Designing a minibinder against Erysipelothrix dihydrofolate reductase

Target sequence: MIKIIVAMNNHRTIGLNGSMPWHNKEDLQHFRKSTLNQKVVMGRKTFEGLPKKLDNREIYVVTRNASIENAIPDLRAFLMQHKESSEDIFIAGGGEIYAQSLPFAHELIISYIPNDVIGDTFFPDFSDLEFKIKNQVEYSTFKQVTYERI

Starting binder: QKNNGFSGMDGLMMMFSLIQLIDAAERGELKEMMEEMAPRLLEMDPEFLQPFLDALPDDVQEAVKEFVRENQ

Computed backbone of the complex, before any changes:
């Protein structure tokens, strides 16, 4: 199943000036636990900026550089290939990858951070798409909502 | 221009770097991970370092603070 995992604020902001304009301990632990032992898709810039390769996760990188292990040269083709897969694939972003992945996603795992910063990078509006709430969890500092495609 | 160890990084880069510290702490390898991250941690603008630290569990946060203090 293709699952988007994202944290966004009250304005669907996911970034400002190349960084996240908030921090949240509970969301970090949620994200860490959700991605543990999972297949995780990320962009080239995010991958190249990491100080070390992530442990206990199978990382796939959207890039045409074939020398990178698990390179995805064509994200649409990759998503089409895995559309019917029973294996979970977590789409961790960033913004362009979220936009391309949204039409294929079976689930949206969204952290709603109570913050009003208007950034420069946003999660796509999905209100016109056929999703329903599967579950939600009220943490002390944020609300986590899982949507599934109808 | 802001000068920090994570300048030009999206929020995912920050979250995964924090995860690397937490994962290393659980394996008893936190010192080694902080040493790998030292150029980033020691060069980070204090305005960005404090929010980065605030996202860590308390015990990991205190260890990173001590590491930064000892290596300045």
């Amino acid at each position: 199943m293709i699952k988007i995992i994202v944290a966004m604020n009250n304005h669907r902001t996911i970034g400002l000036n190349g960084s996240m304009p908030w921090h949240n301990k509970e969301d970090l632990q949620h994200f860490r636990k959700s991605t543990l032992n999972q297949k995780v898709v990320m962009g080239r810039k995010t991958f190249e900026g990491l100080p070390k390769k992530l442990d206990n996760r199978e990382i796939y990188v959207v890039t045409r550089n074939a020398s990178i292990e698990n390179a995805i040269p064509d994200l649409r083709a990759f998503l089409m290939q895995h559309k019917e897969s029973s294996e979970d694939i977590f789409i961790a972003g960033g913004g362009e990858i979220y936009a391309q992945s949204l039409p294929f996603a079976h689930e949206l795992i969204i952290s709603y951070i109570p913050n009003d910063v208007i950034g420069d990078t946003f999660f796509p509006d999905f209100s016109d798409l056929e999703f329903k709430i599967k579950n939600q969890v009220e943490y002390s500092t944020f609300k986590q909502v899982t949507y599934e495609r109808i | 221009q802001k000068n920090n160890g994570f300048s030009g990084m999206d929020g995912l880069m920050m979250m995964f770097s924090l995860i690397q510290l937490i994962d290393a702490a659980e394996r008893g390898e936190l010192k080694e991970m902080m040493e790998e991250m030292a150029p980033r941690l020691l060069e980070m603008d204090p305005e960005f370092l404090q929010p980065f630290l605030d996202a860590l569990p308390d015990d990991v946060q205190e260890a990173v603070k001590e590491f930064v203090r000892e290596n300045q």

All structures and binding changes here are computed predictions, not laboratory measurements.

Problem: Round 1 mutates the starting binder with S17F in helix 1, D54E in helix 3 and P57V in a loop. The old residues only graze the target: S17 at L50 and P51, D54 at K25, and P57 at Q29. What happens?

Solution: Predicted affinity holds steady, so the starting binder remains the current lead. F17 rests on target P51, but the other two stay peripheral and probably contribute little.

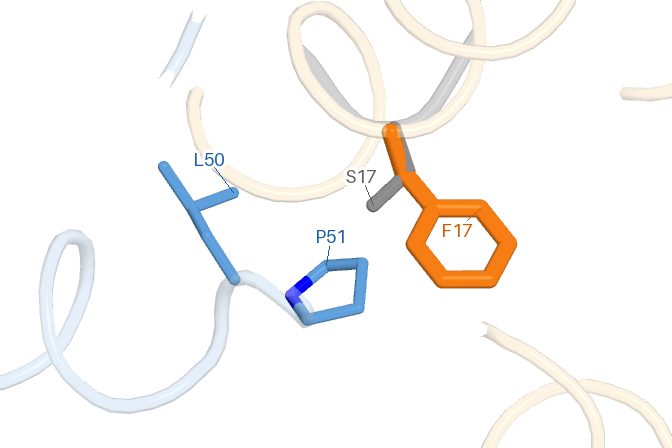
S17F beside target L50 and P51, with the old side chain gray, the new one orange and target residues blue. Each close-up shows one of several predicted models, with close polar atoms joined by dashes; the description keeps to bonds found in a majority of the models.

Problem: Round 2 makes L12I, M15D and I22Y in helix 1. L12 touches target F31, T46, A92 and G93; M15 touches target M20, L28 and F31; I22 touches target L28 and R32. How does the binder fare?

Solution: Predicted affinity decreases. No reliable binding arrangement emerges, so the new contacts are unknown. Burying aspartate among hydrophobic residues is one plausible cost.

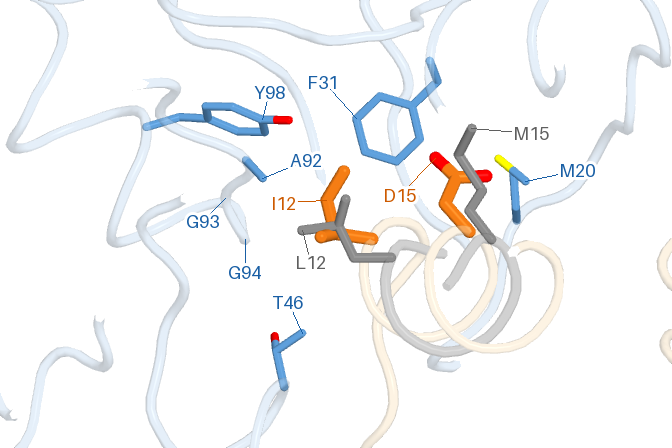
L12I and M15D with target M20, F31, T46 and A92.

Problem: Round 3 combines D23E in helix 1 with P51S and A55L in helix 3. D23 forms salt bridges with target R32 and R57, P51 rests on target H23, and A55 skims target H23, K25 and L28. What follows?

Solution: Predicted affinity increases, and all three mutations enter the current lead. E23 keeps both bridges, S51 still meets target H23, and L55 lies against target H23, N24 and K25. Leucine may fill space that alanine left empty, though no mutation is tested alone.

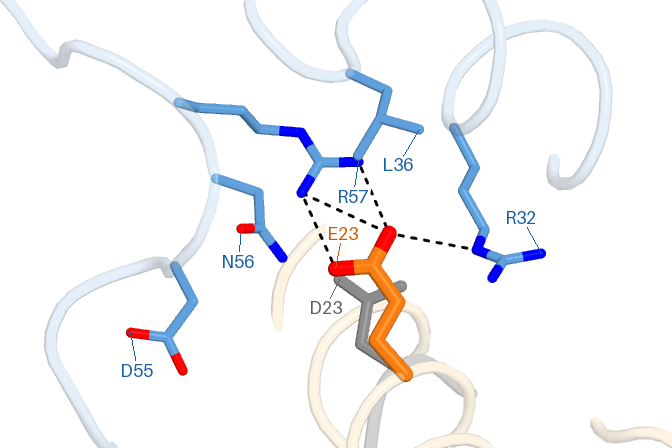
D23E with target R32, N56 and R57.

Problem: Round 4 tries M13Q, M14R and S17H in helix 1. M13 contacts target T46 and G49, M14 contacts target H23, and S17 grazes target L50 and P51. Does binding shift?

Solution: Predicted affinity is about the same, and the current lead stays. Q13 hydrogen-bonds to the target backbone at K45 and T46, R14 bonds to target H23, and H17 covers target L50 and P51. Binder Q20 and M33 lose target K52, perhaps offsetting these gains.

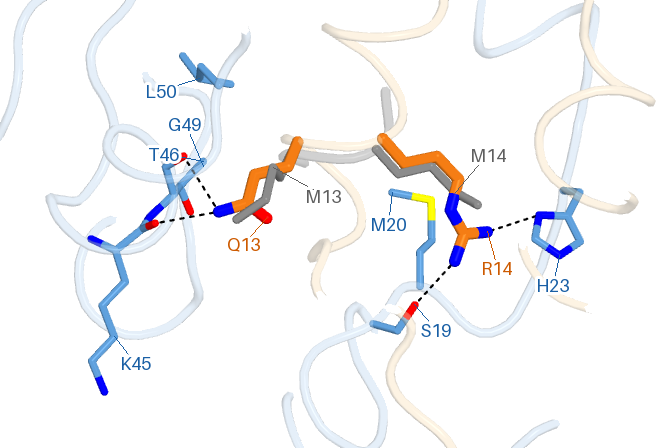
M13Q and M14R with target H23, K45, T46 and G49.

Problem: Round 5 makes L18V and R27Q in helix 1, and L56M in a loop. L18 touches target L28, R27 pairs with target D55, and the L56 backbone hydrogen-bonds to target K25. What is the effect?

Solution: Predicted affinity barely moves, and nothing is kept. V18 and M56 preserve their contacts. Q27 gives up the salt bridge, suggesting that this charge pair is dispensable.

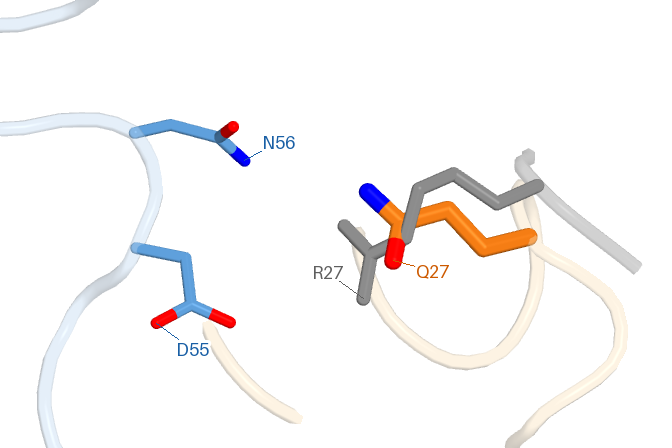
R27Q near target D55 and N56.

Problem: Round 6 brings E23Y together with helix 2 mutations M33Y and R40M. E23 bridges target R32 and R57, M33 contacts target K52, and R40 skims target G49. Which way does it go?

Solution: Predicted affinity decreases sharply. Y33 keeps target K52 and M40 reaches target P51, while Y23 meets target D55 and N56 instead of the arginines. Losing both salt bridges is the likeliest cause.

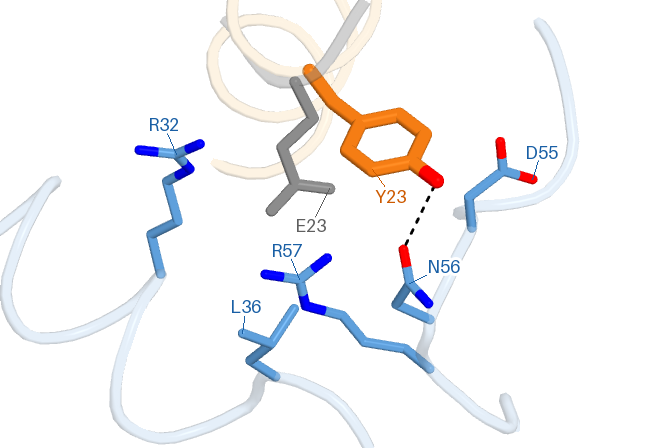
E23Y with target R32, D55, N56 and R57.

Problem: Round 7 places L18F, Q20F and R27L in helix 1. L18 touches target L28, and R27 pairs with target D55. Q20 contacts target P51 and L54 and hydrogen-bonds to the K52 backbone. What results?

Solution: The result is a decrease in predicted affinity. F18 keeps target L28, L27 loses contact, and F20 spreads across target P51 through L54. The ring cannot make glutamine's hydrogen bond and may crowd binder F16, which loses target L54.

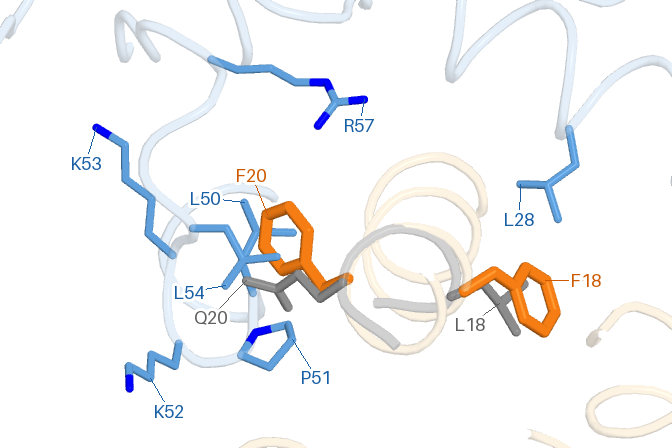
Q20F and L18F with target L28, P51, K52 and L54.

Problem: Round 8 makes L12T, F16M and E23L in helix 1. L12 contacts target F31, T46, A92 and G93; F16 sits among target F31, M42, L50 and L54; E23 bridges the two target arginines. How does this compare?

Solution: Predicted affinity decreases steeply. T12 hydrogen-bonds to the target A92 backbone but loses F31, M16 retains only target F31 and L50, and L23 makes no salt bridge. Thinner packing and lost charge pairing could both contribute.

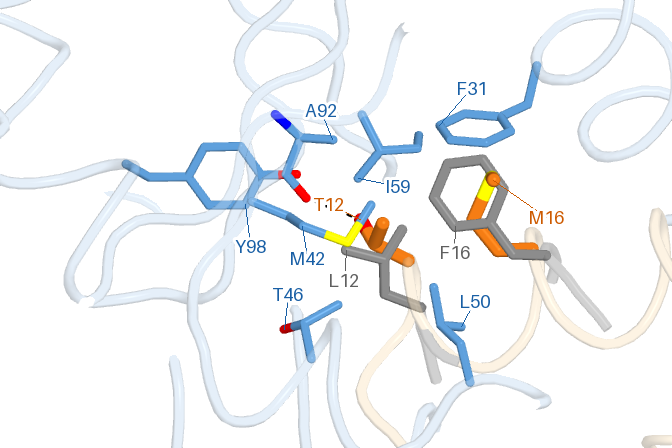
F16M and L12T with target F31, M42, L50 and A92.

Problem: Round 9 combines loop mutation D10E with F16Y and I22V. D10 hydrogen-bonds to target T46, F16 occupies the hydrophobic pocket around target M42, and I22 touches target R32. What changes?

Solution: Predicted affinity shows a large decrease. E10 trades its hydrogen bond for contact with target G18, V22 keeps target R32, and Y16 loses target L54. The pocket may offer tyrosine's hydroxyl no partner.

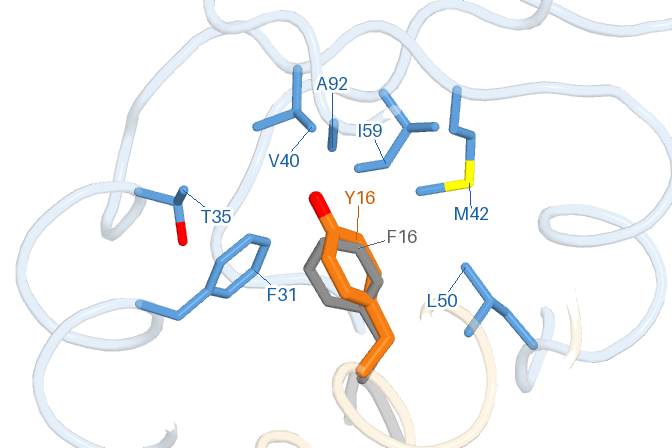
F16Y with target F31, M42 and L50.

Problem: Round 10 tests M15Q, F16Y and S51K. M15 lies on target M20, L28 and F31, F16 fills the neighboring pocket, and S51 meets target H23. What do you expect?

Solution: Predicted affinity decreases greatly. Q15 loses target M20, Y16 keeps its pocket contacts and adds target T46, and K51 still meets target H23. Placing polar groups against a greasy surface is probably costly even when contacts survive.

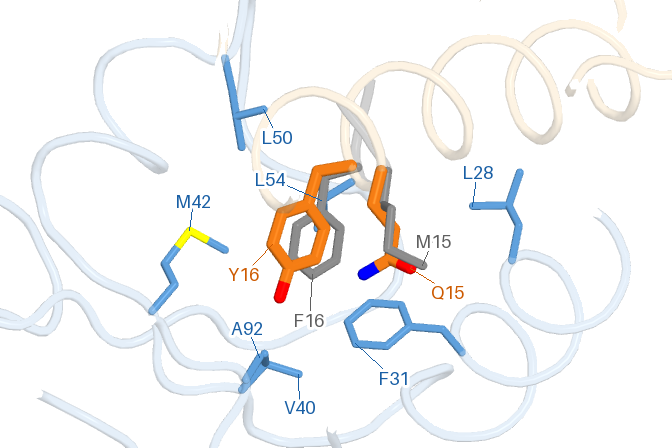
F16Y and M15Q with target L28, F31, M42 and L50.

Problem: Round 11 makes M13S, F16Y and I19M in helix 1. M13 contacts target T46 and G49, F16 sits in the pocket, and I19 touches target L28, F31 and R32. Where does this leave binding?

Solution: A steep decrease in predicted affinity follows. S13 only skims the target, Y16 keeps its neighbors, and M19 adds target R57. F16Y is common to three large losses, which casts suspicion on its hydroxyl without isolating it.

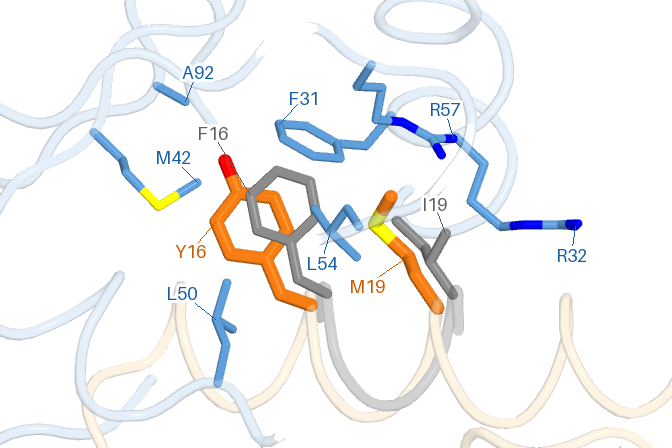
F16Y and I19M with target F31, R32, M42 and R57.

Problem: Round 12 tries F16K, R27T and R40L. F16 occupies the pocket, R27 pairs with target D55, and R40 grazes target G49. What is the outcome?

Solution: Predicted affinity decreases. T27 and L40 make no lasting contact. K16 pairs with target D55 and touches M42, L50 and I59, but loses F31 and L54. The salt bridge apparently cannot replace aromatic packing.

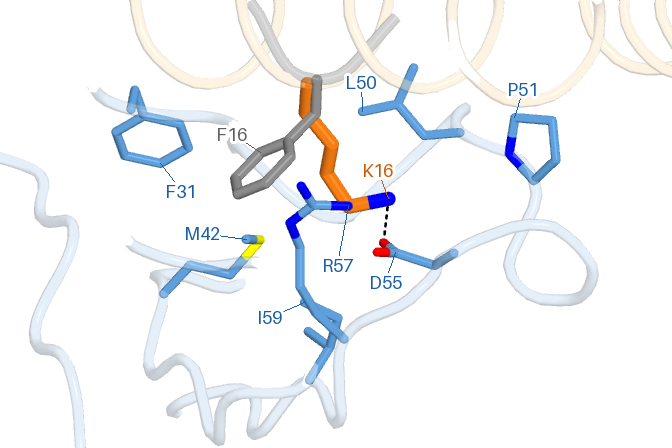
F16K with target F31, M42, L50 and D55.

Problem: Round 13 makes loop mutations N4W and D10Q, plus L55H. N4 touches target G18, D10 hydrogen-bonds to target T46, and L55 covers target H23, N24 and K25. How does the design respond?

Solution: Predicted affinity decreases by a wide margin. W4 loses contact, Q10 loses the hydrogen bond, and H55 bonds to target H23 but leaves N24 and K25. Binder L12 also loses target F31 and T46, so several footholds seem to loosen together.

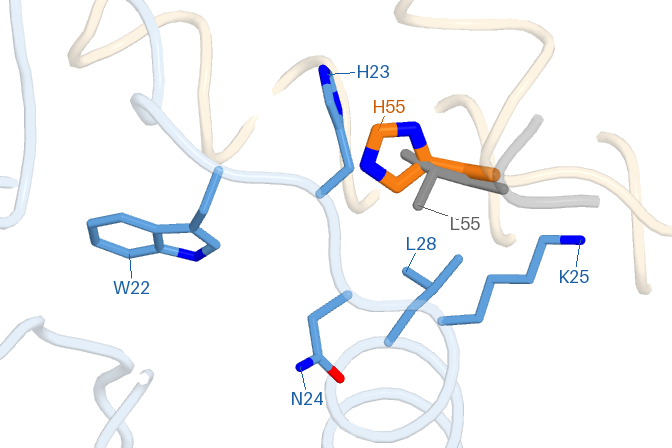
L55H with target H23, N24 and K25.

Problem: Round 14 combines D10S, R40Y and L55V. D10 bonds to target T46, R40 skims target G49, and L55 lies along target H23 through K25. What happens here?

Solution: There is a decrease in predicted affinity. Y40 reaches target P51, V55 adds target L28, and the S10 backbone bonds to target G18. Lost hydrogen bonds, from position 10 to target T46 and from binder L56 to target K25, may outweigh these additions.

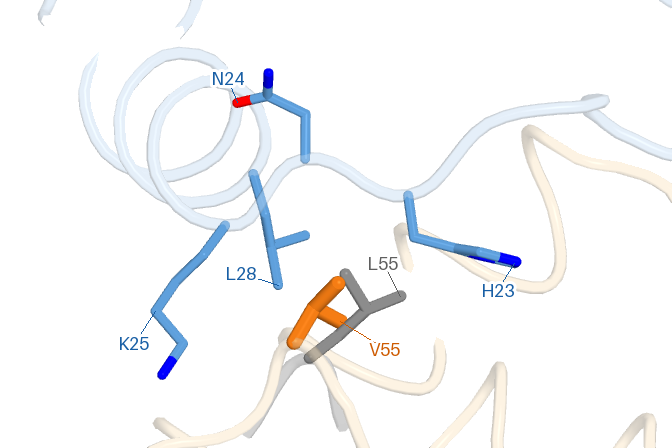
L55V with target H23, N24, K25 and L28.

Problem: Round 15 makes S17D, I22L and E23Q in helix 1. S17 grazes target L50 and P51, I22 touches target R32, and E23 bridges target R32 and R57. What comes of it?

Solution: Predicted affinity decreases sharply, and the binder's placement is too uncertain to assign contacts. Glutamine has glutamate's shape without its charge, so the result fits a need for an acid at position 23, although D17 or L22 could share responsibility.

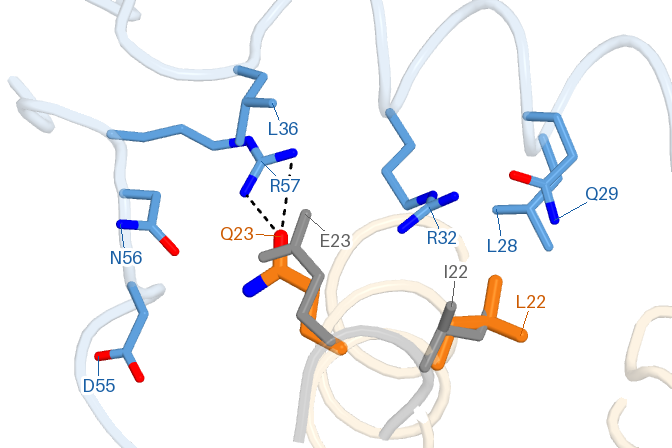
E23Q and I22L with target L28, R32 and R57.

Problem: Round 16 tests R40Y, D54G and L56H. R40 skims target G49, D54 skims target K25, and the L56 backbone bonds to that lysine. How does it turn out?

Solution: Predicted affinity decreases. Y40 hydrogen-bonds to the target G49 backbone, but G54 and H56 make no lasting contact, and binder L55 loses target H23 and N24. Flexible glycine may unsettle helix 3.

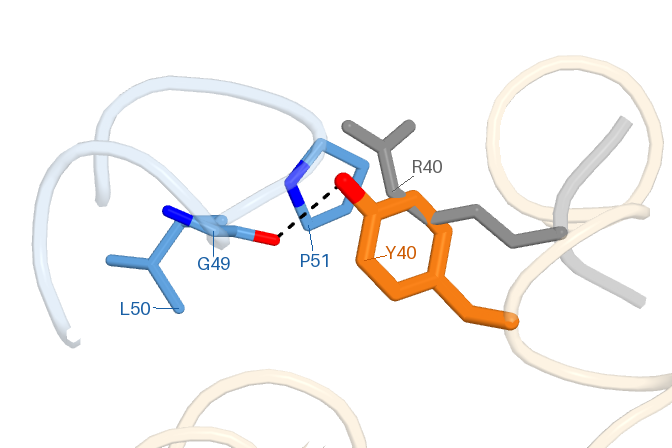
R40Y with target G49, L50 and P51.

Problem: Round 17 joins M13Q and S17H with R40D. M13 contacts target T46 and G49, S17 grazes target L50 and P51, and R40 skims target G49. What is the effect?

Solution: Predicted affinity increases, and the current lead takes all three mutations. Q13 hydrogen-bonds to the target backbone at K45 and T46, H17 rests on target L50 and P51, and D40 hardly touches the target. Round 4 paired the first two with M14R to no benefit, so context matters. D40 may suit the nearby target lysines better than arginine did, though the contacts do not settle this.

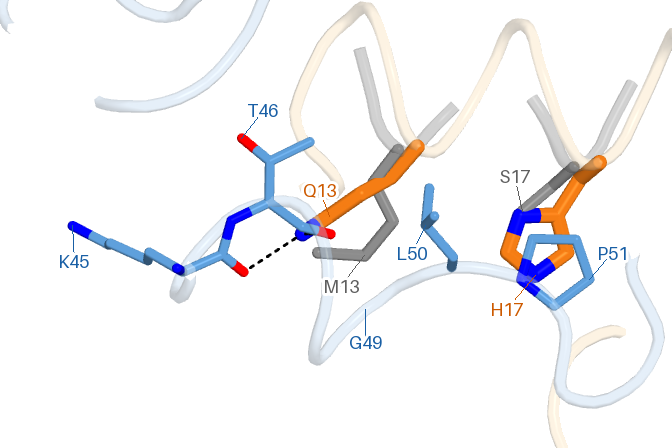
M13Q and S17H with target K45, T46, L50 and P51.

Problem: Round 18 makes F16P, E36Q in helix 2, and D54T. F16 now contacts target F31, M42, L50, P51, L54 and R57, while E36 and D54 graze target K53 and K25, respectively. What follows?

Solution: Predicted affinity decreases heavily, with no dependable model of the complex. Proline probably both empties the pocket and distorts helix 1.

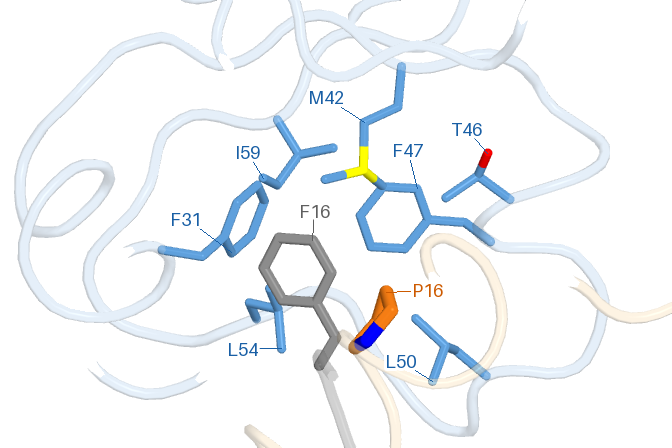
F16P with target F31, M42, L50 and L54.

Problem: Round 19 tries M14R, L18Q and E36A. M14 touches target H23, L18 touches target L28, and E36 skims target K53. Does binding shift?

Solution: Predicted affinity is essentially unchanged, so the current lead stands. R14 hydrogen-bonds to target H23 and the W22 backbone, Q18 keeps target L28, and A36 meets target K53. The new bonds may merely replace bonds to water.

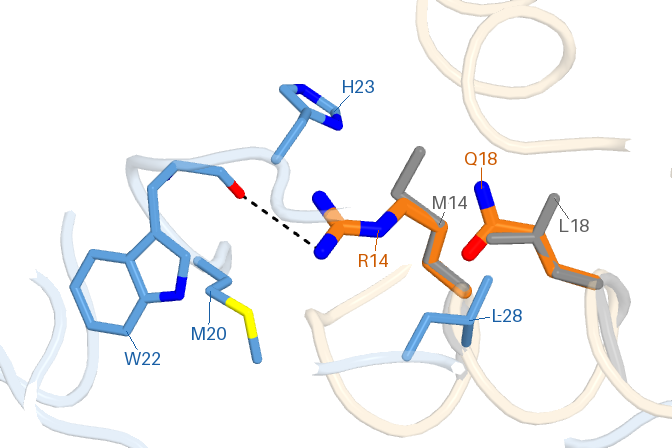
M14R and L18Q with target M20, W22, H23 and L28.

The best design is the round 17 lead, carrying M13Q, S17H, D23E, R40D, P51S and A55L. Its modelled interface is confident, and its predicted affinity is far above that of the starting binder.

Final binder: QKNNGFSGMDGLQMMFHLIQLIEAAERGELKEMMEEMAPDLLEMDPEFLQSFLDLLPDDVQEAVKEFVRENQ

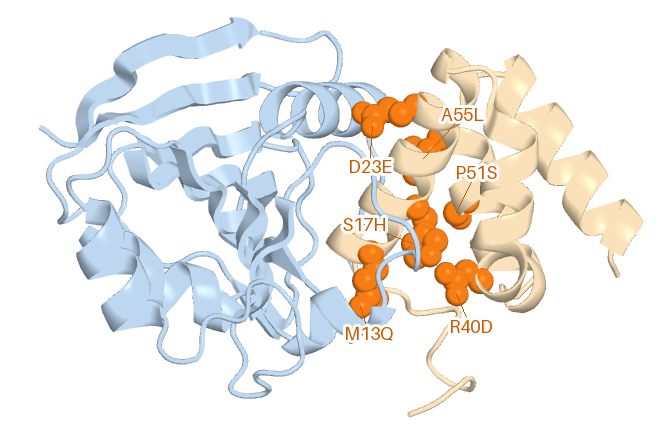
The final complex, with the target pale blue, the binder pale orange and side chains that differ from the start as orange spheres.

The predictions favor a hydrophobic face on binder helix 1: F16 in the pocket of target F31, M42, L50 and L54, flanked by L12, M15 and I19. They also favor an acid at binder position 23 facing target R32 and R57. Around this core, they favor D10 bonding to target T46, Q13 and Q20 bonding to the target backbone, H17 over target L50 and P51, and L55 along target H23 through K25.

Binder positions 14, 18 and 27 appear more forgiving. The changes to avoid are polar groups or proline in the hydrophobic face, any tested substitute for F16, a neutral residue at position 23, and replacements that sacrifice the D10 hydrogen bond. Because the mutations come in groups, these preferences are inferred from patterns across rounds.